Designing a nanobody against the Prp31 Nop domain

The starting design is a 123-residue nanobody whose three binding loops, the CDRs, rest against helices of the Nop domain of Xenopus laevis Prp31, a U4/U6 small nuclear ribonucleoprotein. None of these nanobodies has been made or tested; structures and binding effects alike are computed.

Target sequence: IAPNLSIIVGASTAAKIMGIAGGLTNLSKMPACNVMLLGAQRKTLTGFSSTSVLPHTGYIYHSEIVQSLPSDLHRKAARLVSAKCTLASRVDSFHENPEGKIGYDLKEEIERKFDKWQE

Starting nanobody: QVQLQESGGGLVQPGGSLRLSCAASGFGIEFYFMNWVRQAPGEGREWVSSISSVRGRTYYADSVKGRFTIARDNVKNTLYLLMDSLKSDDTAVYYCARSTRFSSNSLKHMDSWGQGTQVTVSS

Folding the sequences together gives this model.
């Protein structure tokens, strides 16, 4: 349903962020910094958590595209990917580009930056 | 666990054809720059061919261009190298490898390798 978004983060992550945002239209209106945090756990009031979850890490942080990088680049990658997901979700919300050309272009741009960061 | 396993090698006469396969597990090959690399007896490893993650663009070393074809099947998670018009110079162990980069065929960036499959071209 969201071809450009799905090309960037994969269908699983795309479905998760659309679901928690309340649909594609809602997702498309969110600033990128909020999109990056979708699925992030807040620390509980007690601070007791047996599960070690990095703060401010949402579904995009844990997606394969972000996790393909060394861990010291994960937050930087999550910010970039989230910005591109915002653009892709706007394209998808208007039903533009159903073959996914914009998604492929955005993903190639992400990949070029990932390579440059690792020079 | 990331694993790559090559198969399909063998003995073939000059001018013959072979198809190599590389079965991947633990990751999706469509998300990475995937490579074939070969090592002839007594020589270093030589990059042969790559396929890009996004659009599946294919790249070839000049020595194999027009004779070899790289392909992938994302459903089977398998990379292929179709080798035609084989020459004795193609005799080598062929490896598939995953790169940590998206547009570089440098061997130093290949973080996961298969065990290799022997191709021997001899009359």
């Amino acid at each position: 349903i969201a071809p450009n978004l799905s090309i960037i983060v994969g269908a699983s992550t795309a479905a998760k962020i659309m679901g928690i945002a309340g649909g594609l239209t809602n997702l498309s209106k969110m600033p990128a910094c909020n999109v990056m945090l979708l699925g992030a756990q807040r620390k509980t009031l007690t601070g007791f958590s047996s599960t070690s979850v990095l703060p401010h890490t949402g579904y995009i942080y844990h997606s394969e595209i972000v996790q393909s990088l060394p861990s010291d680049l994960h937050r930087k990658a999550a910010r970039l990917v989230s910005a591109k997901c915002t653009l892709a979700s706007r394209v998808d919300s208007f039903h533009e580009n159903p073959e996914g050309k914009i998604g492929y272009d955005l993903k190639e741009e992400i990949e070029r930056k990932f390579d440059k960061w690792q020079e | 666990q990331v694993q790559l396993q090559e198969s399909g090698g063998g003995l073939v006469q000059p001018g013959g054809s072979l198809r190599l396969s590389c079965a991947a597990s633990g990751f999706g090959i469509e998300f990475y720059f995937m490579n074939w690399v070969r090592q002839a007896p007594g020589e270093g490893r030589e990059w042969v061919s790559s396929i890009s993650s996004v659009r599946g663009r294919t790249y070839y070393a000049d020595s194999v261009k027009g004779r070899f074809t790289i392909a992938r099947d994302n459903v089977k998670n398998t990379l292929y190298l179709l080798m035609d018009s084989l020459k004795s110079d193609d005799t080598a162990v062929y490896y598939c490898a995953r790169s940590t980069r998206f547009s570089s065929n440098s061997l130093k960036h290949m973080d996961s390798w298969g065990q290799g499959t022997q191709v021997t071209v001899s009359s």

Numbering is sequential along each chain and follows no antibody scheme. In CDR1, F31 and Y32 lie against target E64, with Y32 also reaching target S68. In CDR2, S53 hydrogen-bonds to target E111, V54 rests on the same helix, and R55 and R57 form salt bridges with its acidic side chains. In CDR3, R101, F102 and S103 gather around target D115. Each round changes the parent, meaning the best design so far.

1. Problem: Binder G28 grazes target E64, and binder S103 hydrogen-bonds to target D115 through backbone and side chain. Is G28N with S103R deleterious to predicted binding? Solution: Yes, severely, and the parent stays. No reliable pose emerges. Losing the serine hydroxyl may matter, but the two changes cannot be separated here.

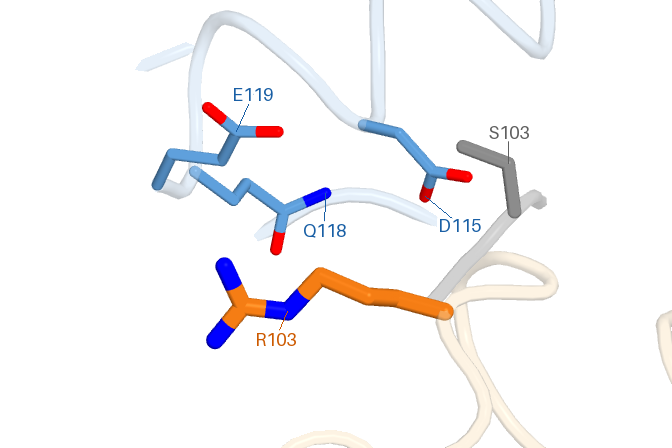
S103R, with the old side chain gray, the new one orange, and target D115, Q118 and E119 blue. Only one of the repeated predictions is pictured each time, with dashes for its possible hydrogen bonds; only those that persist from model to model count as bonds in the text.

2. Problem: Binder V54 touches target Y104, K107 and E108, and R57 pairs with that glutamate. Binder R101 contacts target D115 and Q118, while F102 lies on target E111, F114 and D115. How do V54K, R57Y, R101L and F102N change affinity? Solution: They are predicted to lower it greatly and are dropped. The pose is uncertain, plausibly because two arginines and two nonpolar contact residues go at once.

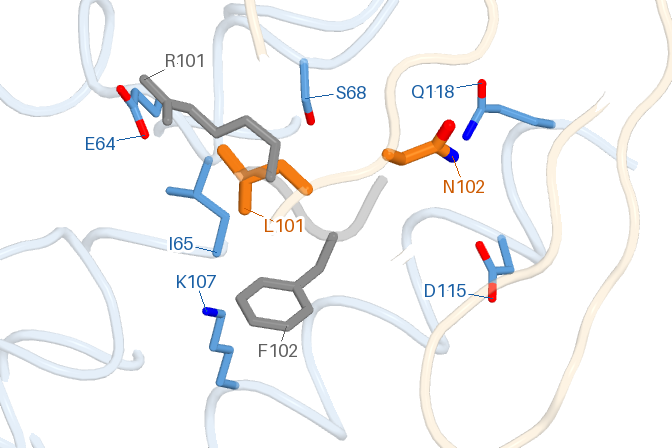
R101L and F102N, with target E64, S68, D115 and Q118.

3. Problem: Binder R55 leans on target Y104 and forms salt bridges with target D105 and E108, sharing the latter with binder R57. After R55N and R57H, does predicted binding go down? Solution: Yes, a long way, so the parent stands. There is no dependable pose. Asparagine and a mostly neutral histidine probably cannot replace two positive charges at this acidic patch.

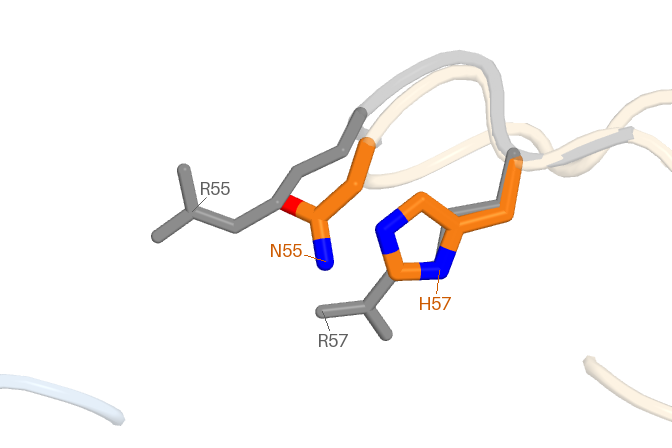
The binder changes R55N and R57H.

4. Problem: Binder F31 rests on target E64, and binder F102 on target E111, F114 and D115. If we make F31D and F102R, do we lose affinity? Solution: Yes, predicted affinity falls sharply, and both phenylalanines stay. The model cannot place the binder reliably. Aspartate may repel target E64, while arginine may pack less well than the ring it replaces.

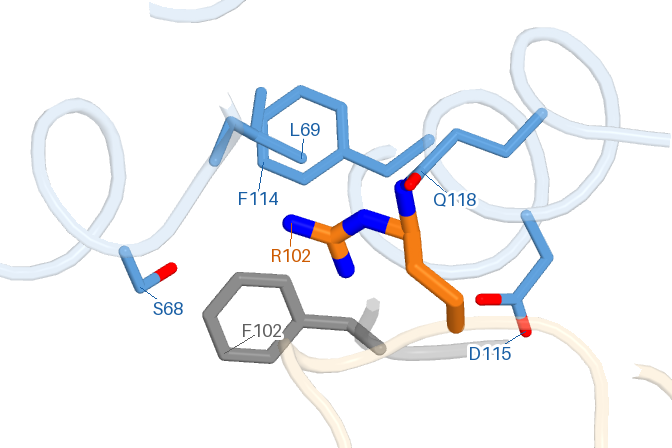
F102R, with target F114, D115 and Q118.

5. Problem: Binder G28 and T100 skim target E64 and Q118 respectively, R57 pairs with target E108, and S103 bonds to target D115. Are G28T, R57K, T100K and S103R deleterious to predicted binding? Solution: Yes, strongly, and none is kept. With four changes and no trustworthy pose, the cause is unresolved.

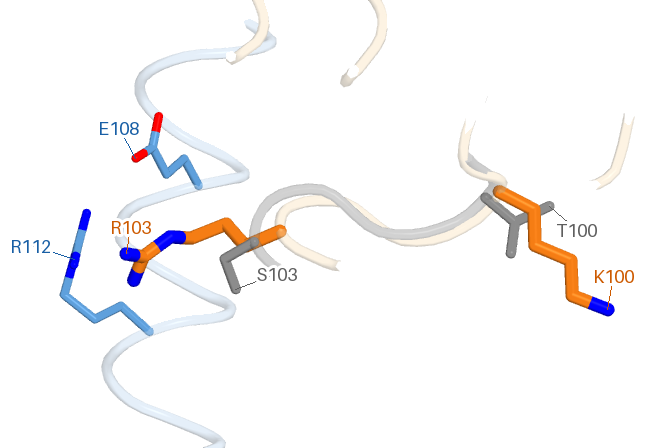
S103R and T100K, with target E108 and R112.

6. Problem: Binder R57 pairs with target E108, and F102 supplies both ring packing and a backbone hydrogen bond to target D115. How do R57K and F102P change affinity? Solution: They are expected to lower it greatly, leaving the parent in place. No convincing pose appears. Proline has neither an aromatic ring nor a backbone NH, and the shorter lysine may add to the cost.

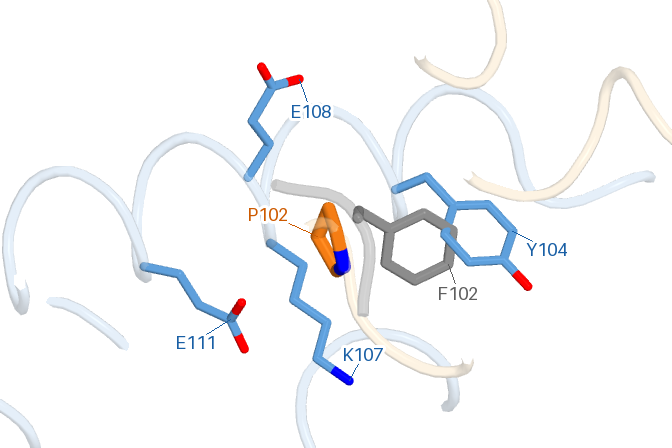
F102P, with target Y104, K107, E108 and E111.

7. Problem: Binder S53 and S103 bond to target E111 and D115 respectively. Binder V54 and R55 lie on target Y104, with R55 bridging to target D105 and E108. After S53K, V54E, R55E and S103K, does predicted binding go down? Solution: Yes, steeply, and the set is discarded. The placement is unreliable; two new glutamates facing an acidic helix are a likely contributor.

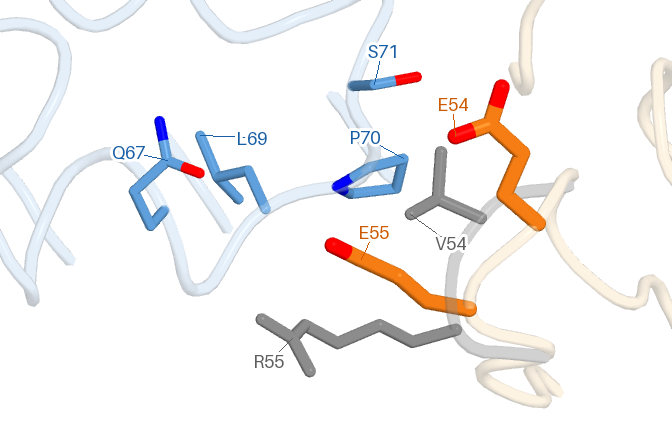
R55E and V54E, with target Q67, L69, P70 and S71.

8. Problem: Binder G28 grazes target E64, T100 grazes target Q118, S103 bonds to target D115, and N105 in CDR3 has no steady partner. If we make G28N, T100S, S103R and N105P, do we lose affinity? Solution: No, predicted affinity rises, and this becomes the parent. N28 lies against target E64 and hydrogen-bonds to it through backbone and side chain. R103 keeps the backbone bond to target D115 and rests on target R112 despite their like charges. Round 1 shares G28N and S103R, so T100S, N105P or both make the difference. S100 hardly touches the target and P105 makes no lasting contact, suggesting an effect on loop shape.

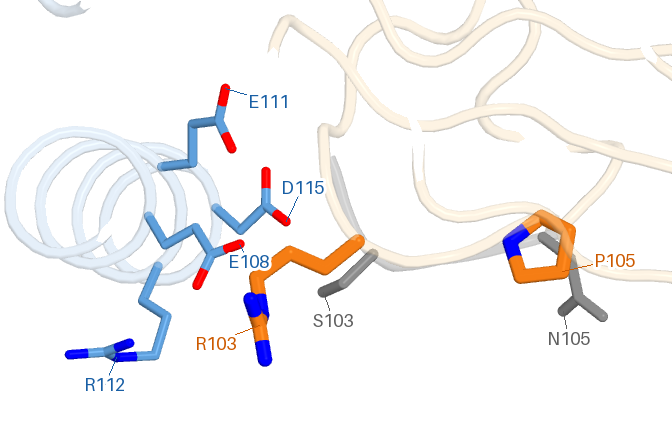
S103R and N105P, with target E108, E111, R112 and D115.

9. Problem: Binder S53 bonds to target E111, and binder R101, F102 and R103 all contact target D115, with R101 also bonding to target Q118. Are S53K, R101S, F102H and R103Q deleterious to predicted binding? Solution: Yes, very much so, and the parent holds. No reliable pose remains, perhaps because three consecutive CDR3 contact residues are replaced together.

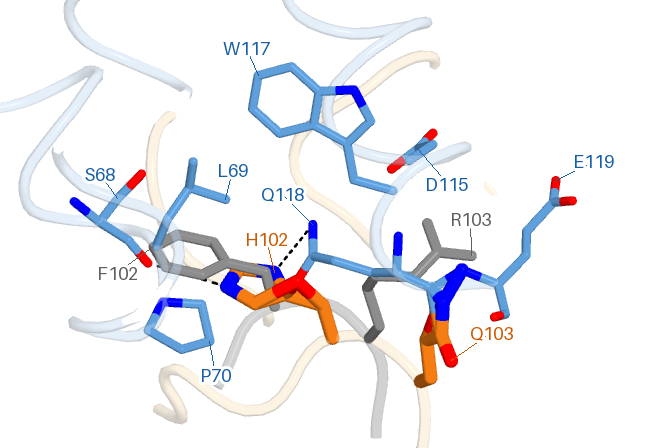
F102H and R103Q, with target D115, W117, Q118 and E119.

10. Problem: Binder R57 pairs with target E108, and R103 touches target R112 and D115. How do R57K and R103H change affinity? Solution: They are predicted to lower it and are not adopted. K57 keeps the salt bridge, and H103 keeps the backbone bond while resting on target E111 and R112. Binder R101, however, loses a hydrogen bond to target Q118, which may account for part of the decline.

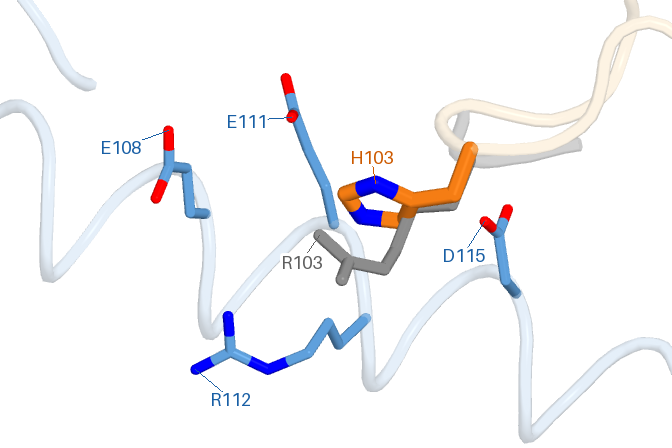
R103H, with target E108, E111, R112 and D115.

11. Problem: In this parent, binder V54 rests on target Y104, and R103 on target R112. After V54T and R103H, does predicted binding go down? Solution: No, it stays about level, and the parent is retained. T54 touches target Y104, K107 and E108 and hydrogen-bonds to target E111. H103 keeps only the backbone bond to target D115, and binder N28 stops packing against target E64. Gains and losses may cancel.

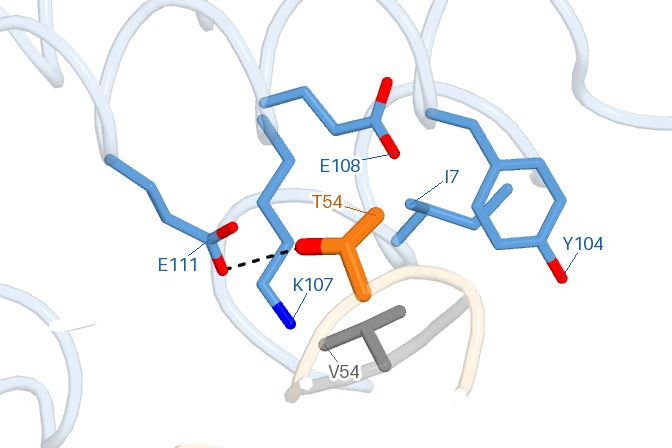
V54T, with target I7, Y104, K107, E108 and E111.

12. Problem: Binder R103 sits by the like-charged target R112 and bonds to target D115, while binder P105 has no steady partner. If we make R103T and P105T, do we lose affinity? Solution: No, a slight gain is predicted, and both carry forward. T103 adds a side-chain bond to target D115 and removes the charge pairing, which may offset binder N28 losing its packing on target E64. T105 makes no lasting contact but could contribute indirectly.

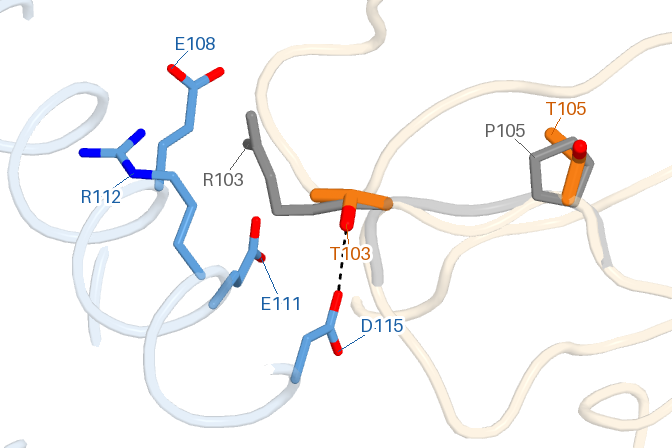
R103T and P105T, with target E108, E111, R112 and D115.

13. Problem: Binder R57 pairs with target E108, and F102 covers target E111, F114 and D115. Are R57T and F102I deleterious to predicted binding? Solution: Yes, severely, and both are dropped. The pose is uncertain. Threonine cannot form the salt bridge, and branched isoleucine may be a poor substitute for a flat ring.

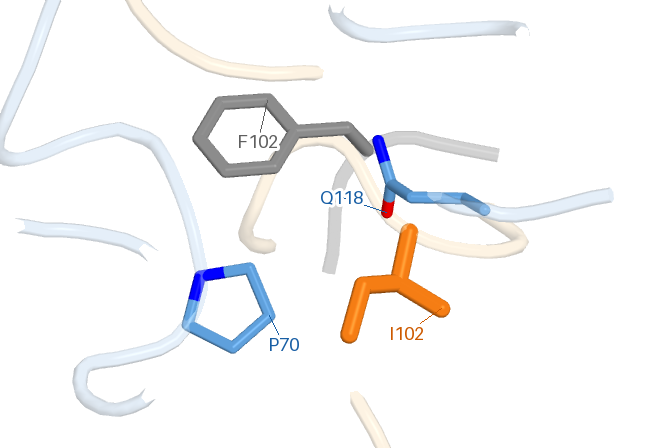
F102I, with target P70 and Q118.

14. Problem: Binder N28 now only brushes target E64, and S53 hydrogen-bonds to target E111. How do N28K and S53N change affinity? Solution: They are predicted to lower it greatly, so the parent stays. No dependable pose shows why. Position 53 may have room only for a small side chain, though the lysine could also be responsible.

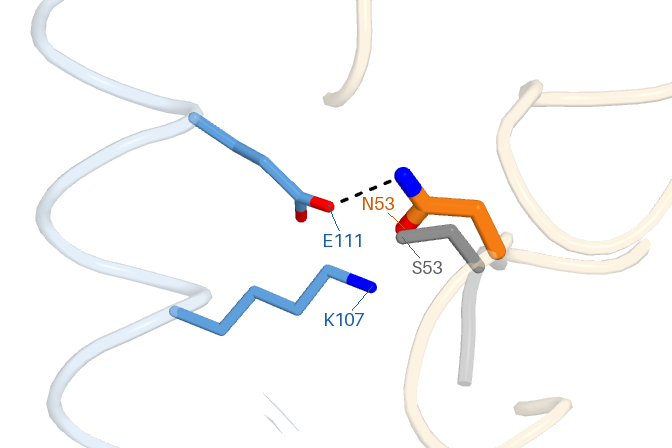
S53N, with target K107 and E111.

15. Problem: Binder N28 brushes target E64, and S104 in CDR3 brushes target D115. After N28R and S104N, does predicted binding go down? Solution: Yes, and neither is kept. R28 lies against target E64 with a backbone bond, while N104 has no steady contact. Binder F31 and V54 gain some packing, but F31 leaves target G10 and R55 leaves target Y104. These mixed shifts give no clear explanation.

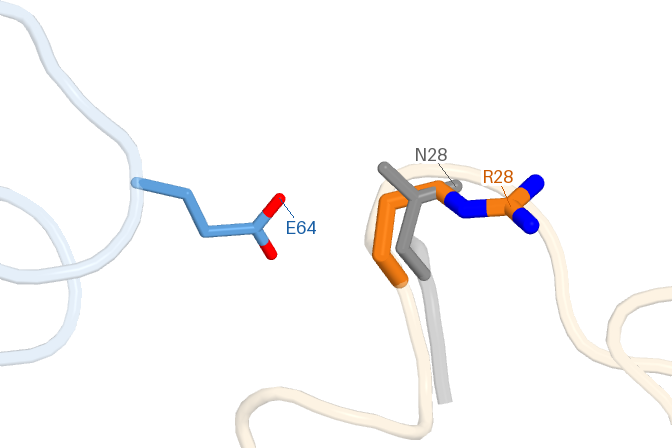
N28R, with target E64.

16. Problem: Binder G56 in CDR2 has no steady partner, and T103 bonds to target D115 through backbone and side chain. If we make G56N and T103R, do we lose affinity? Solution: No, predicted affinity rises, giving a new parent. R103 trades the side-chain bond for packing on target R112, and N56 makes no lasting contact. Binder N28, F31 and V54 gain packing on target E64, V9 and K107 respectively, while R55 loses it on target E108. Since round 12 improves slightly with the reverse change at 103, the accompanying changes may matter more than that side chain.

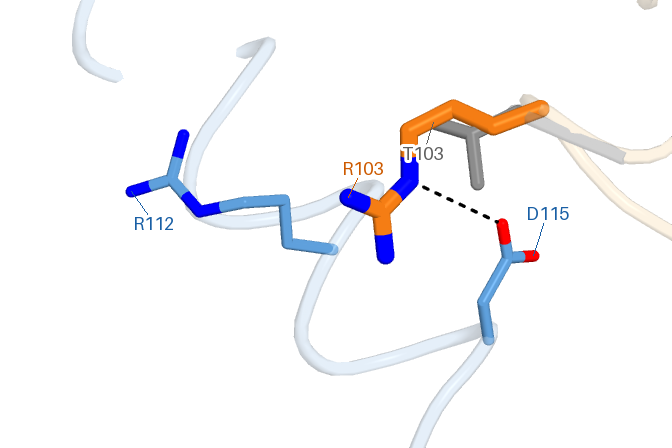
T103R, with target R112 and D115.

17. Problem: Binder V54 touches target Y104, K107 and E108, and F102 touches target E111, F114 and D115. Are V54A and F102P deleterious to predicted binding? Solution: Yes, strongly, and the parent stands. A54 gains a backbone bond to target E111 but loses target Y104. P102 loses target F114 and the backbone bond to target D115, and binder R55 comes near the like-charged target K101. The smaller residues probably fit the helix less well.

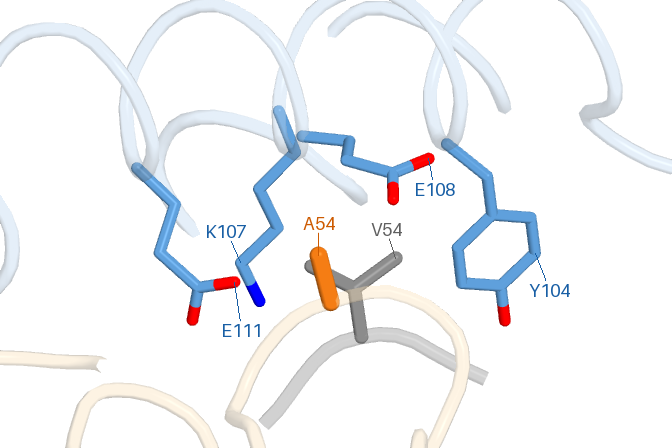
V54A, with target Y104, K107, E108 and E111.

18. Problem: Binder N28 lies against and hydrogen-bonds to target E64, while binder N56 has no steady partner. How do N28S and N56D change affinity? Solution: They are expected to leave it about unchanged, and the parent is retained. S28 preserves both hydrogen bonds, which may be why serine suffices, and D56 makes no lasting contact. Binder F31 loses target G10 and Y32 its bond to target E64, but the like-charge approach of R103 to target R112 also goes.

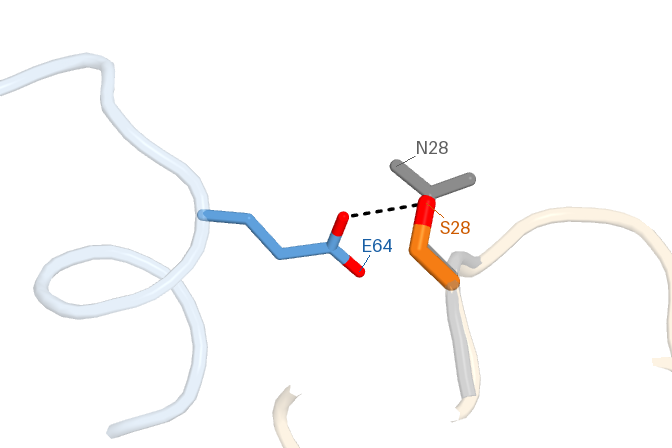
N28S, with target E64.

19. Problem: Binder N28 bonds to target E64, and F31 nestles among target V9, G10, E64 and I65. After N28H and F31R, does predicted binding go down? Solution: Yes, sharply, and both are dropped. No reliable pose is found. Arginine probably suits this partly nonpolar site poorly, though the histidine may share the blame.

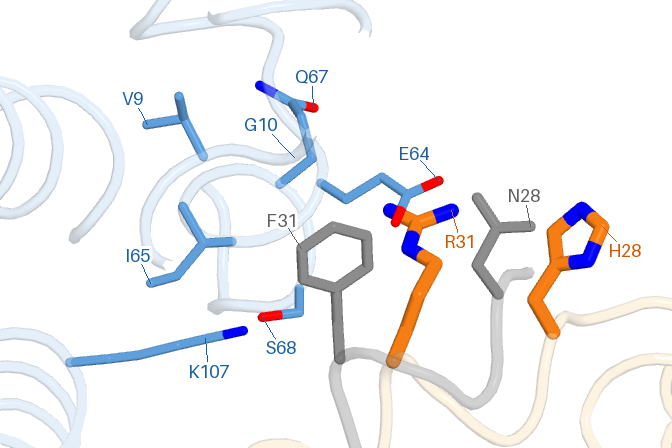
F31R and N28H, with target V9, G10, E64 and I65.

The best design comes from round 16 and carries G28N, G56N, T100S, S103R and N105T. It is predicted to bind far better than the starting design, with a confidently modelled interface.

Final nanobody: QVQLQESGGGLVQPGGSLRLSCAASGFNIEFYFMNWVRQAPGEGREWVSSISSVRNRTYYADSVKGRFTIARDNVKNTLYLLMDSLKSDDTAVYYCARSSRFRSTSLKHMDSWGQGTQVTVSS

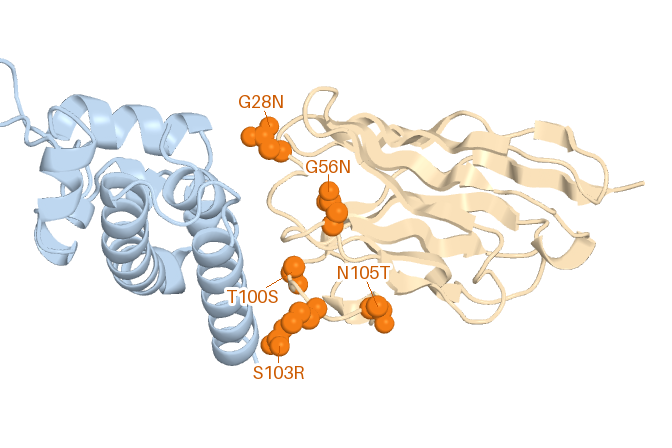
The final complex, with the target pale blue, the binder pale orange, and side chains that differ from the start as orange spheres.

The predictions favor a binder that meets the target's acidic helices with positive charges, hydrogen bonds and aromatic rings. Every round combines changes, so preferences at single positions are inferences. In CDR1, they favor a small polar residue at 28, asparagine or serine, bonding to target E64, with F31 against target V9 and I65 and Y32 against target E64 and S68. In CDR2, they favor serine at 53 for target E111, valine or threonine at 54 against target Y104, and arginines at 55 and 57 for the patch formed by target D105 and E108.

In CDR3, they favor R101 bonding to target Q118, F102 lying on target F114, and backbone bonds from 102 and 103 to target D115. Arginine or threonine can serve at 103, depending on the other changes. Binder S100 ends with a backbone bond to target Q118, and binder positions 56 and 105 may help without steady contact. The changes to avoid, on these predictions, are replacing either interface phenylalanine, removing the arginines at 55, 57 or 101, enlarging 53, and placing acids at 54 and 55.